# A nanobody against a secreted Pseudonocardiaceae protein

The target was a secreted protein from Pseudonocardiaceae, or possibly one domain of it.

Target sequence: MTIAKELSGRAKAMLRAVAAGRGELSGGREPDLYVDGLPCCDQMVTHDLVRAGLLRARRAVGLDERSDAELTDAGRAAIA

Starting nanobody, numbered sequentially along the chain: EVQLVESGGGLVQAGGSLRLSCVASGIDISTHILAWYRQPPGNERDWVATILNEATSYADSVKGRFTVSRDNAKNTLYLQMNSLEPEDTATYYCWDFFDNIWGQGTLVTVSS

Modelled complex:
């Protein structure tokens, strides 16, 4: 059996939303992603993407604040 | 069955350089998302760098000083660390996103 190793469609969709300028991340060590001002329904995926170094906040902010989200170069490669 | 083994840590003077290696087995690293993390004494693990295919990304604190790379023929991930500072003192880990597997870590101590 061959197991394909790739990001889920949901993870890619979240990265694409950020690439389009639609994403914000909350502060803290477990940032949550907001797309078009609404929290994503699966923040476990958000935490995985941040931990992998694919997604980050543009600026450090407090827990009740949000920064524009951006992709790293590796994050852009993941959706190319 | 997937293993990551770091090596290359040691004691180095500030301003010096060191290259870390992470040898992988049980996977072909060429298609994986691989990262370096570091854990300073008494602190949590912090992201350092990520590599996917030819794309690399770095934490702001190391950008311009550290370079992540890989040698697919040797199935090995590298971290070249230049202009080391005492604040770079930490145990360095390599990490595979897809398998969620960490290496054992290699200690880097930077003396003033």
């Amino acid at each position: 059996m061959t197991i394909a190793k790739e990001l889920s469609g949901r993870a890619k969709a979240m990265l694409r939303a950020v690439a389009a300028g639609r994403g914000e991340l909350s502060g803290g060590r477990e940032p949550d992603l907001y797309v078009d001002g609404l929290p994503c329904c699966d923040q476990m995926v958000t935490h995985d993407l941040v931990r992998a170094g694919l997604l980050r906040a543009r600026r450090a902010v407090g827990l009740d604040e949000r920064s524009d989200a951006e992709l790293t170069d590796a994050g852009r490669a993941a959706i190319a | 069955e997937v293993q990551l083994v770091e090596s290359g840590g040691g004691l180095v003077q500030a301003g010096g350089s060191l290259r870390l290696s992470c040898v992988a087995s049980g996977i072909d690293i060429s298609t994986h998302i691989l990262a370096w993390y570091r854990q300073p004494p008494g602190n949590e693990r912090d992201w350092v760098a990520t590599i996917l295919n030819e794309a690399t990304s770095y934490a702001d604190s190391v950008k311009g000083r550290f370079t992540v790379s890989r040698d697919n023929a040797k199935n090995t991930l590298y971290l070249q660390m230049n202009s080391l500072e005492p604040e770079d003192t930490a145990t360095y880990y390599c990490w595979d996103f897809f398998d969620n597997i960490w290496g054992q870590g290699t200690l880097v101590t930077v003396s003033s």

All structures and binding effects here were computed, not measured, and reflect how a structure prediction model judged each interface.

## L52F/F98E/N100Q

In the starting design, the first reference, CDR2 residue L52 rested on the target's helical A77 and A78. In CDR3, F98 lay along target loop residues K5, E6 and L7, and N100 grazed target R51. L52F/F98E/N100Q yielded a binder predicted to grip less firmly than the reference.

F52 kept both alanine contacts and Q100 met target K5, but E98 only brushed target A4 and K5. Trading a broad ring for a carboxylate was the likeliest cost, though no edit was isolated.

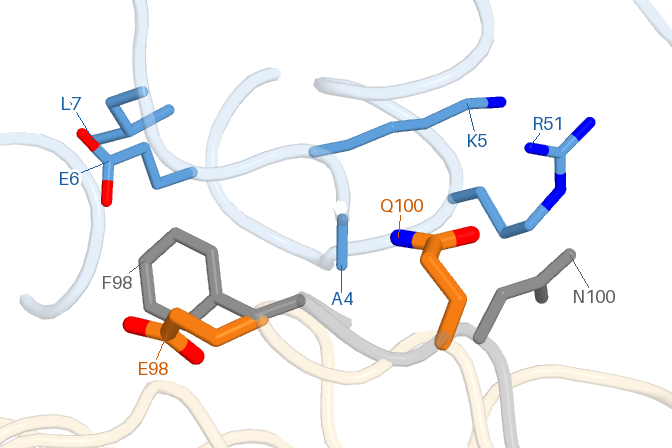
F98E and N100Q near target A4, K5, E6, L7 and R51, with old side chains gray, new ones orange and target residues blue. In every panel, a dashed line is a polar contact in that particular model; the text counts only contacts that most of the models share.

## L52Y/N53K

Binder L52 touched target A77 and A78, while its neighbor N53 had no lasting partner. Set against the reference, the L52Y/N53K mutant was predicted to bind tighter.

Y52 leaned on target A78, K53 just reached A77, and a like-charge approach between binder K63 and target R56 disappeared. Tyrosine may have suited the helix edge by covering an alanine while leaving its hydroxyl in water, but the contacts did not clearly explain the gain. This mutant became the reference.

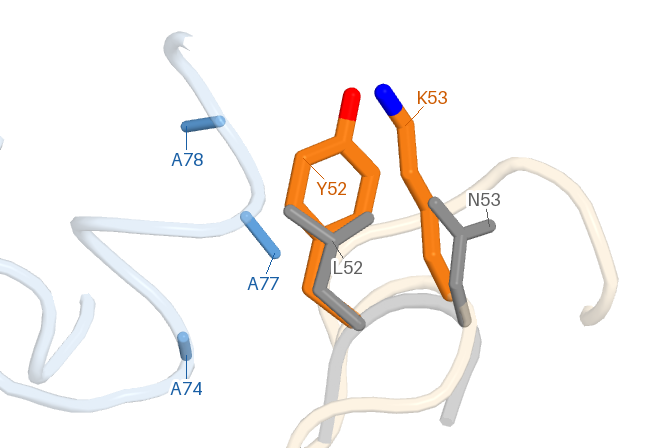
L52Y and N53K beside target A74, A77 and A78.

## I33V/N100S

CDR1 residue I33 sat against target L7 and L54, and in this reference binder N100 hydrogen-bonded to target R51. The modelled binding of I33V/N100S was judged far worse.

V33 only skimmed target A52 and L54, and S100 had no stable contact. Both side chains were shorter, and both apparently fell short of their former partners.

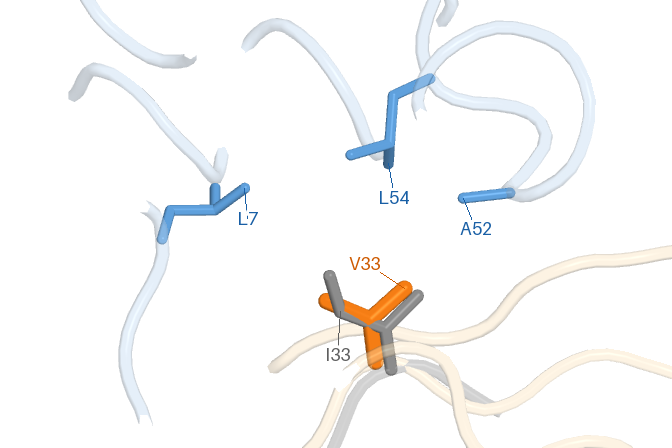
I33V with target L7, A52 and L54.

## I33V

The next mutant carried only I33V, removing one carbon from the side chain touching target L7 and L54. It was predicted to hold the target less firmly than the reference.

Valine again made only glancing contact with target A52 and L54, and binder K63 returned to the vicinity of target R56. This hydrophobic patch seemed to need a longer side chain. The steeper fall with I33V/N100S suggested that N100 also contributed.

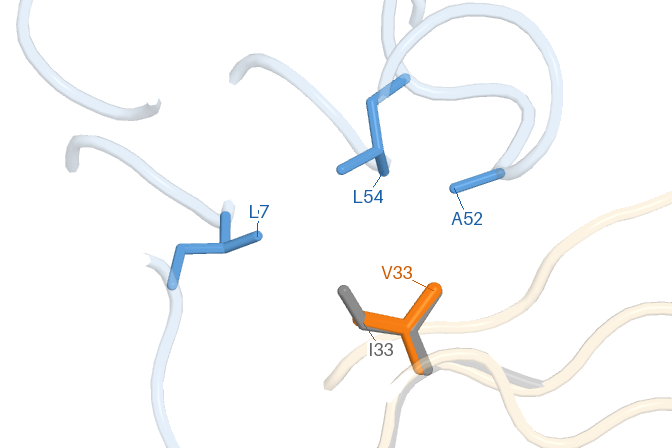
The single edit I33V among target L7, A52 and L54.

## T50Q/T56H/F98L

In CDR2, T50 hydrogen-bonded to the backbone of target A52 and T56 lightly touched target D73 and A74. Binder F98 covered target K5 through L7. Compared with the reference, T50Q/T56H/F98L was expected to bind much more weakly.

The model could not place this mutant reliably, leaving no contacts to interpret. A longer glutamine might have disrupted the short-range bond at position 50, but the other edits could also have been responsible.

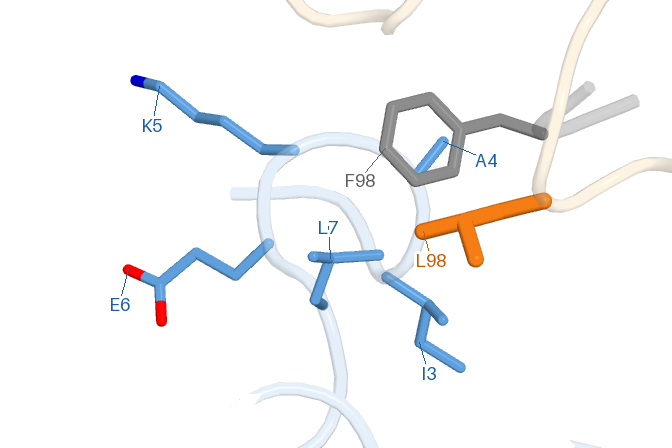
F98L beside target I3, A4, K5, E6 and L7.

## I33M/Y52M/T56G

Binder I33 contacted target L7 and L54, Y52 contacted A78, and T56 grazed D73 and A74. The computed binding of I33M/Y52M/T56G was judged far poorer than the reference's.

M33 retained only target L54, and G56 faintly touched D73. M52 spread across target A74, A77 and A78, while binder K53 gained a hydrogen bond to the A77 backbone. Two flexible methionines and a glycine may have made the loops costlier to order, offsetting those additions.

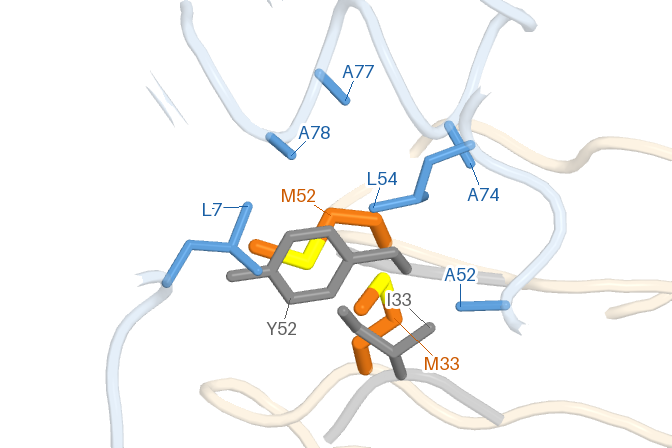
Y52M and I33M with target L7, A52, L54, A74, A77 and A78.

## A55S

CDR2 residue A55 lay against the target helix at D73. A55S gave a binder with a weaker predicted grip than the reference.

Serine kept that contact, and binder Y52 added one with target A77, so the contacts offered no obvious explanation. The hydroxyl gained no hydrogen bond and may have been unwelcome bulk so close to the helix.

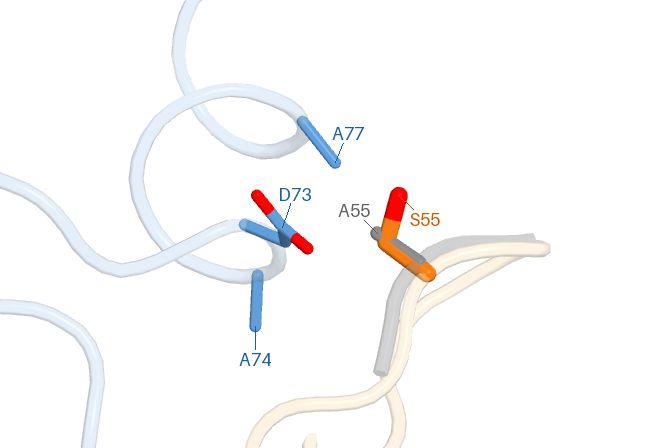
A55S next to target D73, A74 and A77.

## S57K

CDR2 residue S57 nestled against target T72, hydrogen-bonding to it and to the backbone of D73 and A74. Relative to the reference, the S57K mutant was predicted to bind far more weakly.

No dependable binding position emerged. Lysine was probably too long for the space serine had occupied at the start of the helix, even with acidic target D73 nearby.

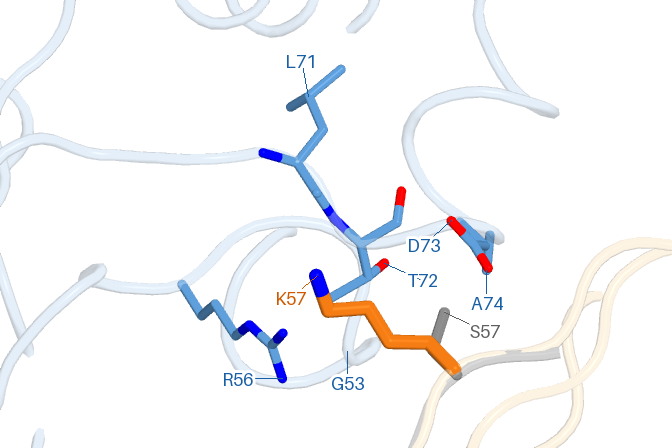
S57K, laid onto the earlier design's pose, with target G53, R56, L71, T72, D73 and A74.

## S30R/I33L/S57A

CDR1 residue S30 had no regular partner, I33 touched target L7 and L54, and S57 made its hydrogen bonds around target T72. The modelled binding of S30R/I33L/S57A was judged better than the reference's.

R30 remained unengaged, L33 settled against target A52 and L54, and A57 touched T72 without the hydrogen bonds. Binder K53 gained a salt bridge to target E6, while binder D60 lost its bridge to target R56, which K63 again approached.

Leucine may have fitted the patch well and alanine may have spared the cost of burying a hydroxyl, but the credit could not be divided. All three edits entered the reference.

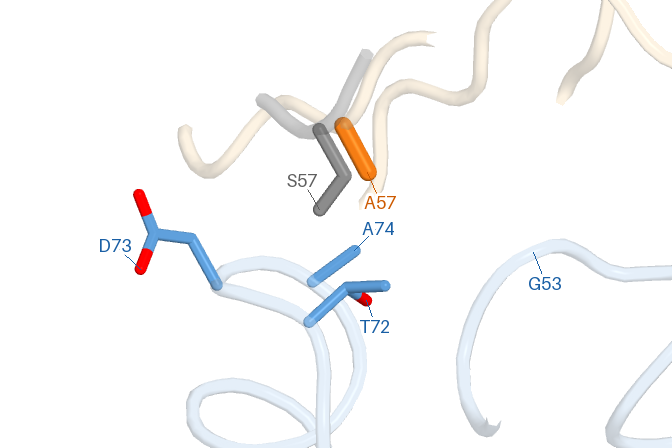
S57A with target G53, T72, D73 and A74.

## A55S/F97L/F98M

Binder A55 touched target D73. In CDR3, F97 contacted target L7, D48 and A52, and F98 lined K5 through L7. A55S/F97L/F98M produced a binder predicted to grip much less firmly than the reference.

Its placement was too uncertain to assign contacts. A55S had already been unfavorable in an earlier background, and removing both rings probably took away much of CDR3's hydrophobic surface.

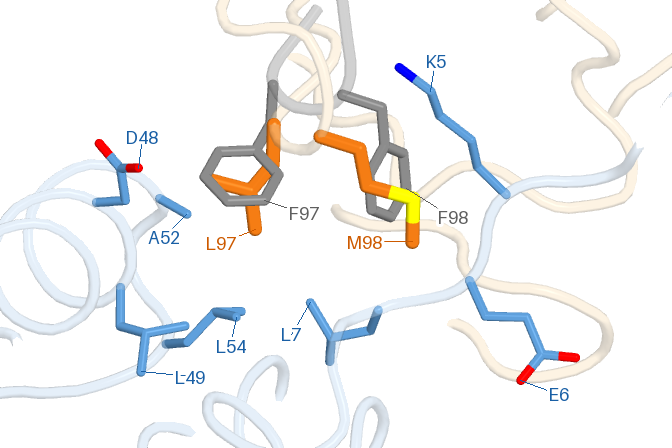
F97L and F98M near target K5, E6, L7, D48, L49, A52 and L54.

## L33T/Y52R/T56Y

Binder L33 rested on target A52 and L54, Y52 leaned on A78, and T56 skimmed D73 and A74. Against the reference, L33T/Y52R/T56Y was expected to bind far more weakly.

T33 only grazed leucine's partners, and Y56 engaged no more than threonine had. R52 kept target A78 and hydrogen-bonded to the K5 backbone. Binder R30 and T31 picked up contacts around target T2 and I3, while K53 lost its salt bridge. These additions may not have repaid a short, polar residue at position 33, echoing the valine result.

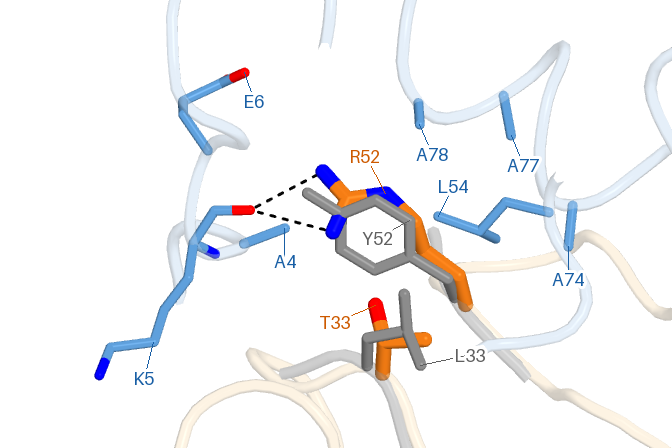
Y52R and L33T with target A4, K5, E6, L54, A74, A77 and A78.

## F97L

Binder F97 spanned target loop residue L7 and helical D48 and A52. With F97L alone, computed binding was judged far worse than the reference's.

Leucine kept only target A52, and the bridge from binder K53 to target E6 disappeared. Hydrophobicity alone seemed insufficient: the side chain probably needed enough reach to join loop and helix.

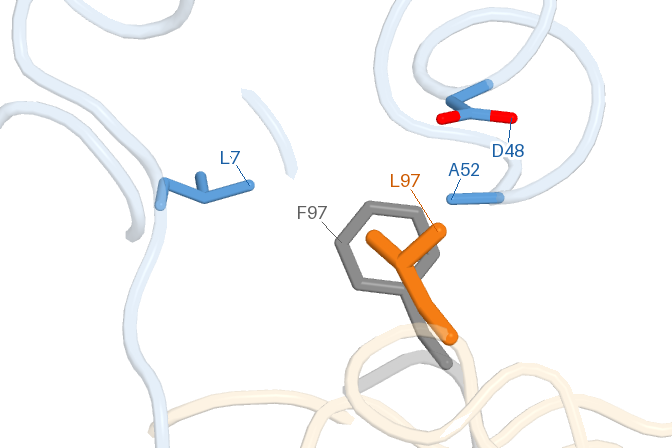
F97L with target L7, D48 and A52.

## A55Y

A55Y put a large ring in place of the methyl group touching target D73. The resulting binder was predicted to hold the target far less firmly than the reference.

Y55 lay against target A77 instead. Binder K53 lost its bridge to target E6, and D60 regained its bridge to R56. Together with the serine result, this suggested little spare room beside the helix.

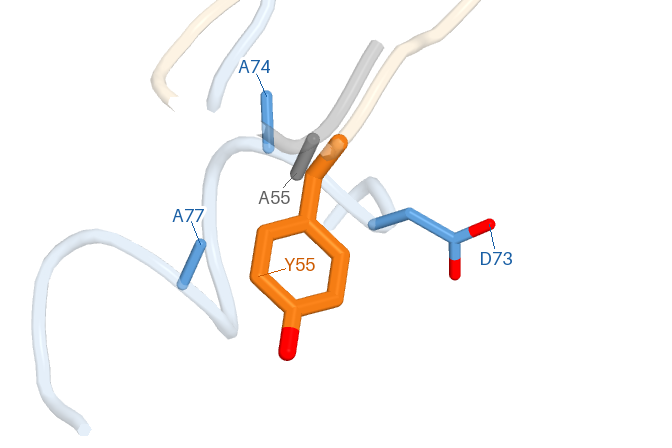
A55Y beside target D73, A74 and A77.

## F97M/F98L

Binder F97 contacted target L7, D48 and A52, and F98 contacted K5, E6 and L7. Compared with the reference, F97M/F98L was predicted to bind more weakly.

Both replacements kept those partners. Binder T31 lost contact with target A4, and K53 exchanged its salt bridge for a hydrogen bond to the target A77 backbone. The loss was smaller than with F97L, perhaps because methionine reached farther than leucine, although flat, rigid rings apparently still fitted better.

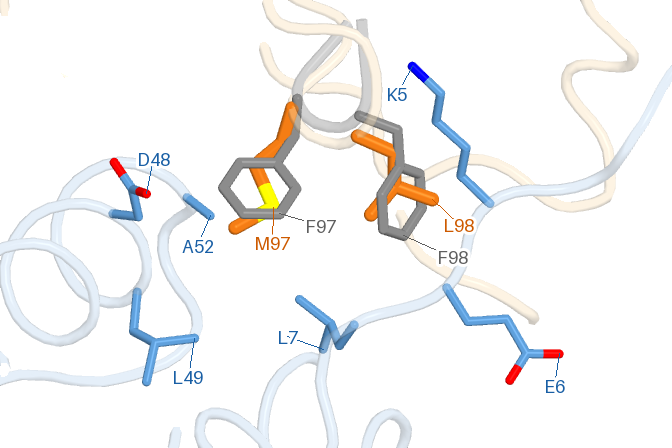
F97M and F98L among target K5, E6, L7, D48, L49 and A52.

## Y52I/K53A/A57S

Binder Y52 touched target A78, K53 formed a salt bridge with E6, and A57 rested on T72. The modelled binding of Y52I/K53A/A57S was judged much worse than the reference's.

I52 contacted target A74 and A78, A53 had no partner, and S57 recovered its original hydrogen bonds. Binder T50 gained target A74 and D60 bridged to R56, while A55 left D73. Losing the tyrosine and lysine may have mattered most, but the edits were not separated.

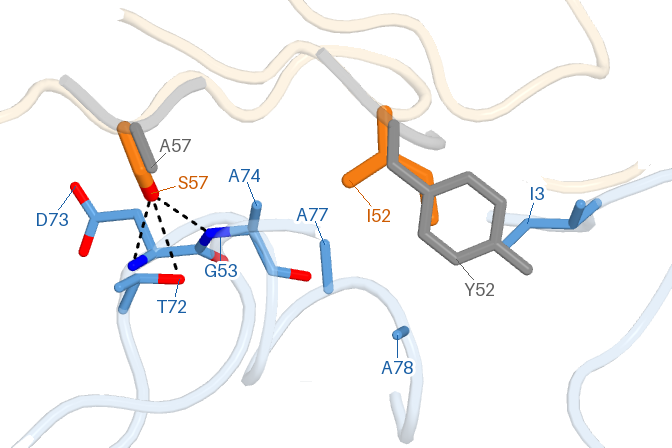
Y52I and A57S with target I3, G53, T72, D73, A74, A77 and A78.

## A55G

A55G removed the binder methyl group that lay against target D73. It yielded a binder predicted to grip more firmly than the reference.

G55 lightly touched target D73, A74 and A77. Binder T56 gained a backbone-to-backbone hydrogen bond with target A74, and T50 came to rest on A52. Glycine probably let CDR2 settle closer to the helix, consistent with the losses for serine and tyrosine. The bridge from binder K53 to target E6 vanished, so it appeared dispensable. A55G was kept.

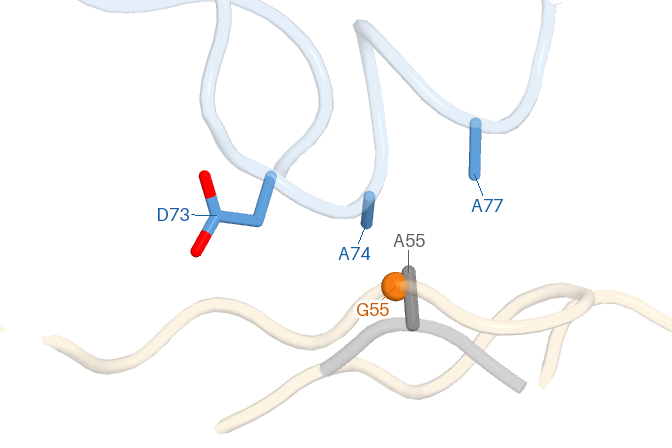
A55G against target D73, A74 and A77.

## The best design and what the target favors

The best design carried S30R/I33L/L52Y/N53K/A55G/S57A. It had a confidently modelled interface and far better predicted binding than the start.

Final sequence: EVQLVESGGGLVQAGGSLRLSCVASGIDIRTHLLAWYRQPPGNERDWVATIYKEGTAYADSVKGRFTVSRDNAKNTLYLQMNSLEPEDTATYYCWDFFDNIWGQGTLVTVSS

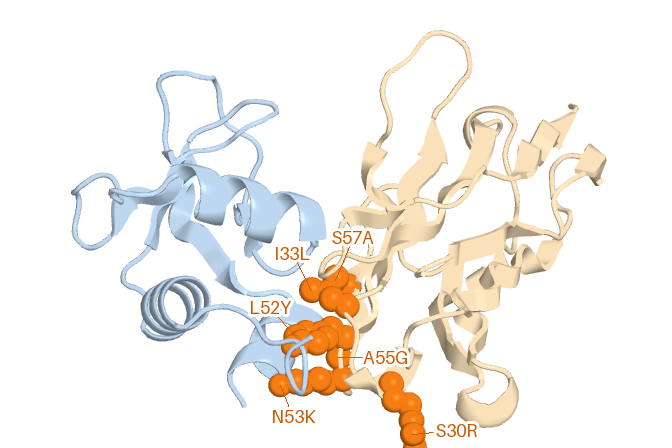
The whole final complex, with the target pale blue, the binder pale orange and side chains that differ from the start as orange spheres.

The predictions favored a hydrophobic center: binder F97 spanning target L7, D48 and A52, F98 along K5 through L7, and leucine at 33 against A52 and L54. Along the target's T72 to A78 stretch, they favored glycine at binder position 55 and a small residue at 57, with Y52 and K53, gained as a pair, covering A78 and A77.

Several unchanged binder residues completed the modelled interface. Y37, T50 and Y58 formed hydrogen bonds with target R51, A52 and R56, respectively, and W47 and W95 added packing around R51 to G53. Acidic E44, D60 and D99 paired with target R29, R56 and K5. Apart from T50 in one combined mutant, these positions went untested.

The predictions disfavored short side chains at binder position 33, added bulk at 55, lysine at 57 and replacement of the CDR3 phenylalanines, especially F97 by leucine. They appeared to reward a close fit more than additional peripheral hydrogen bonds or salt bridges.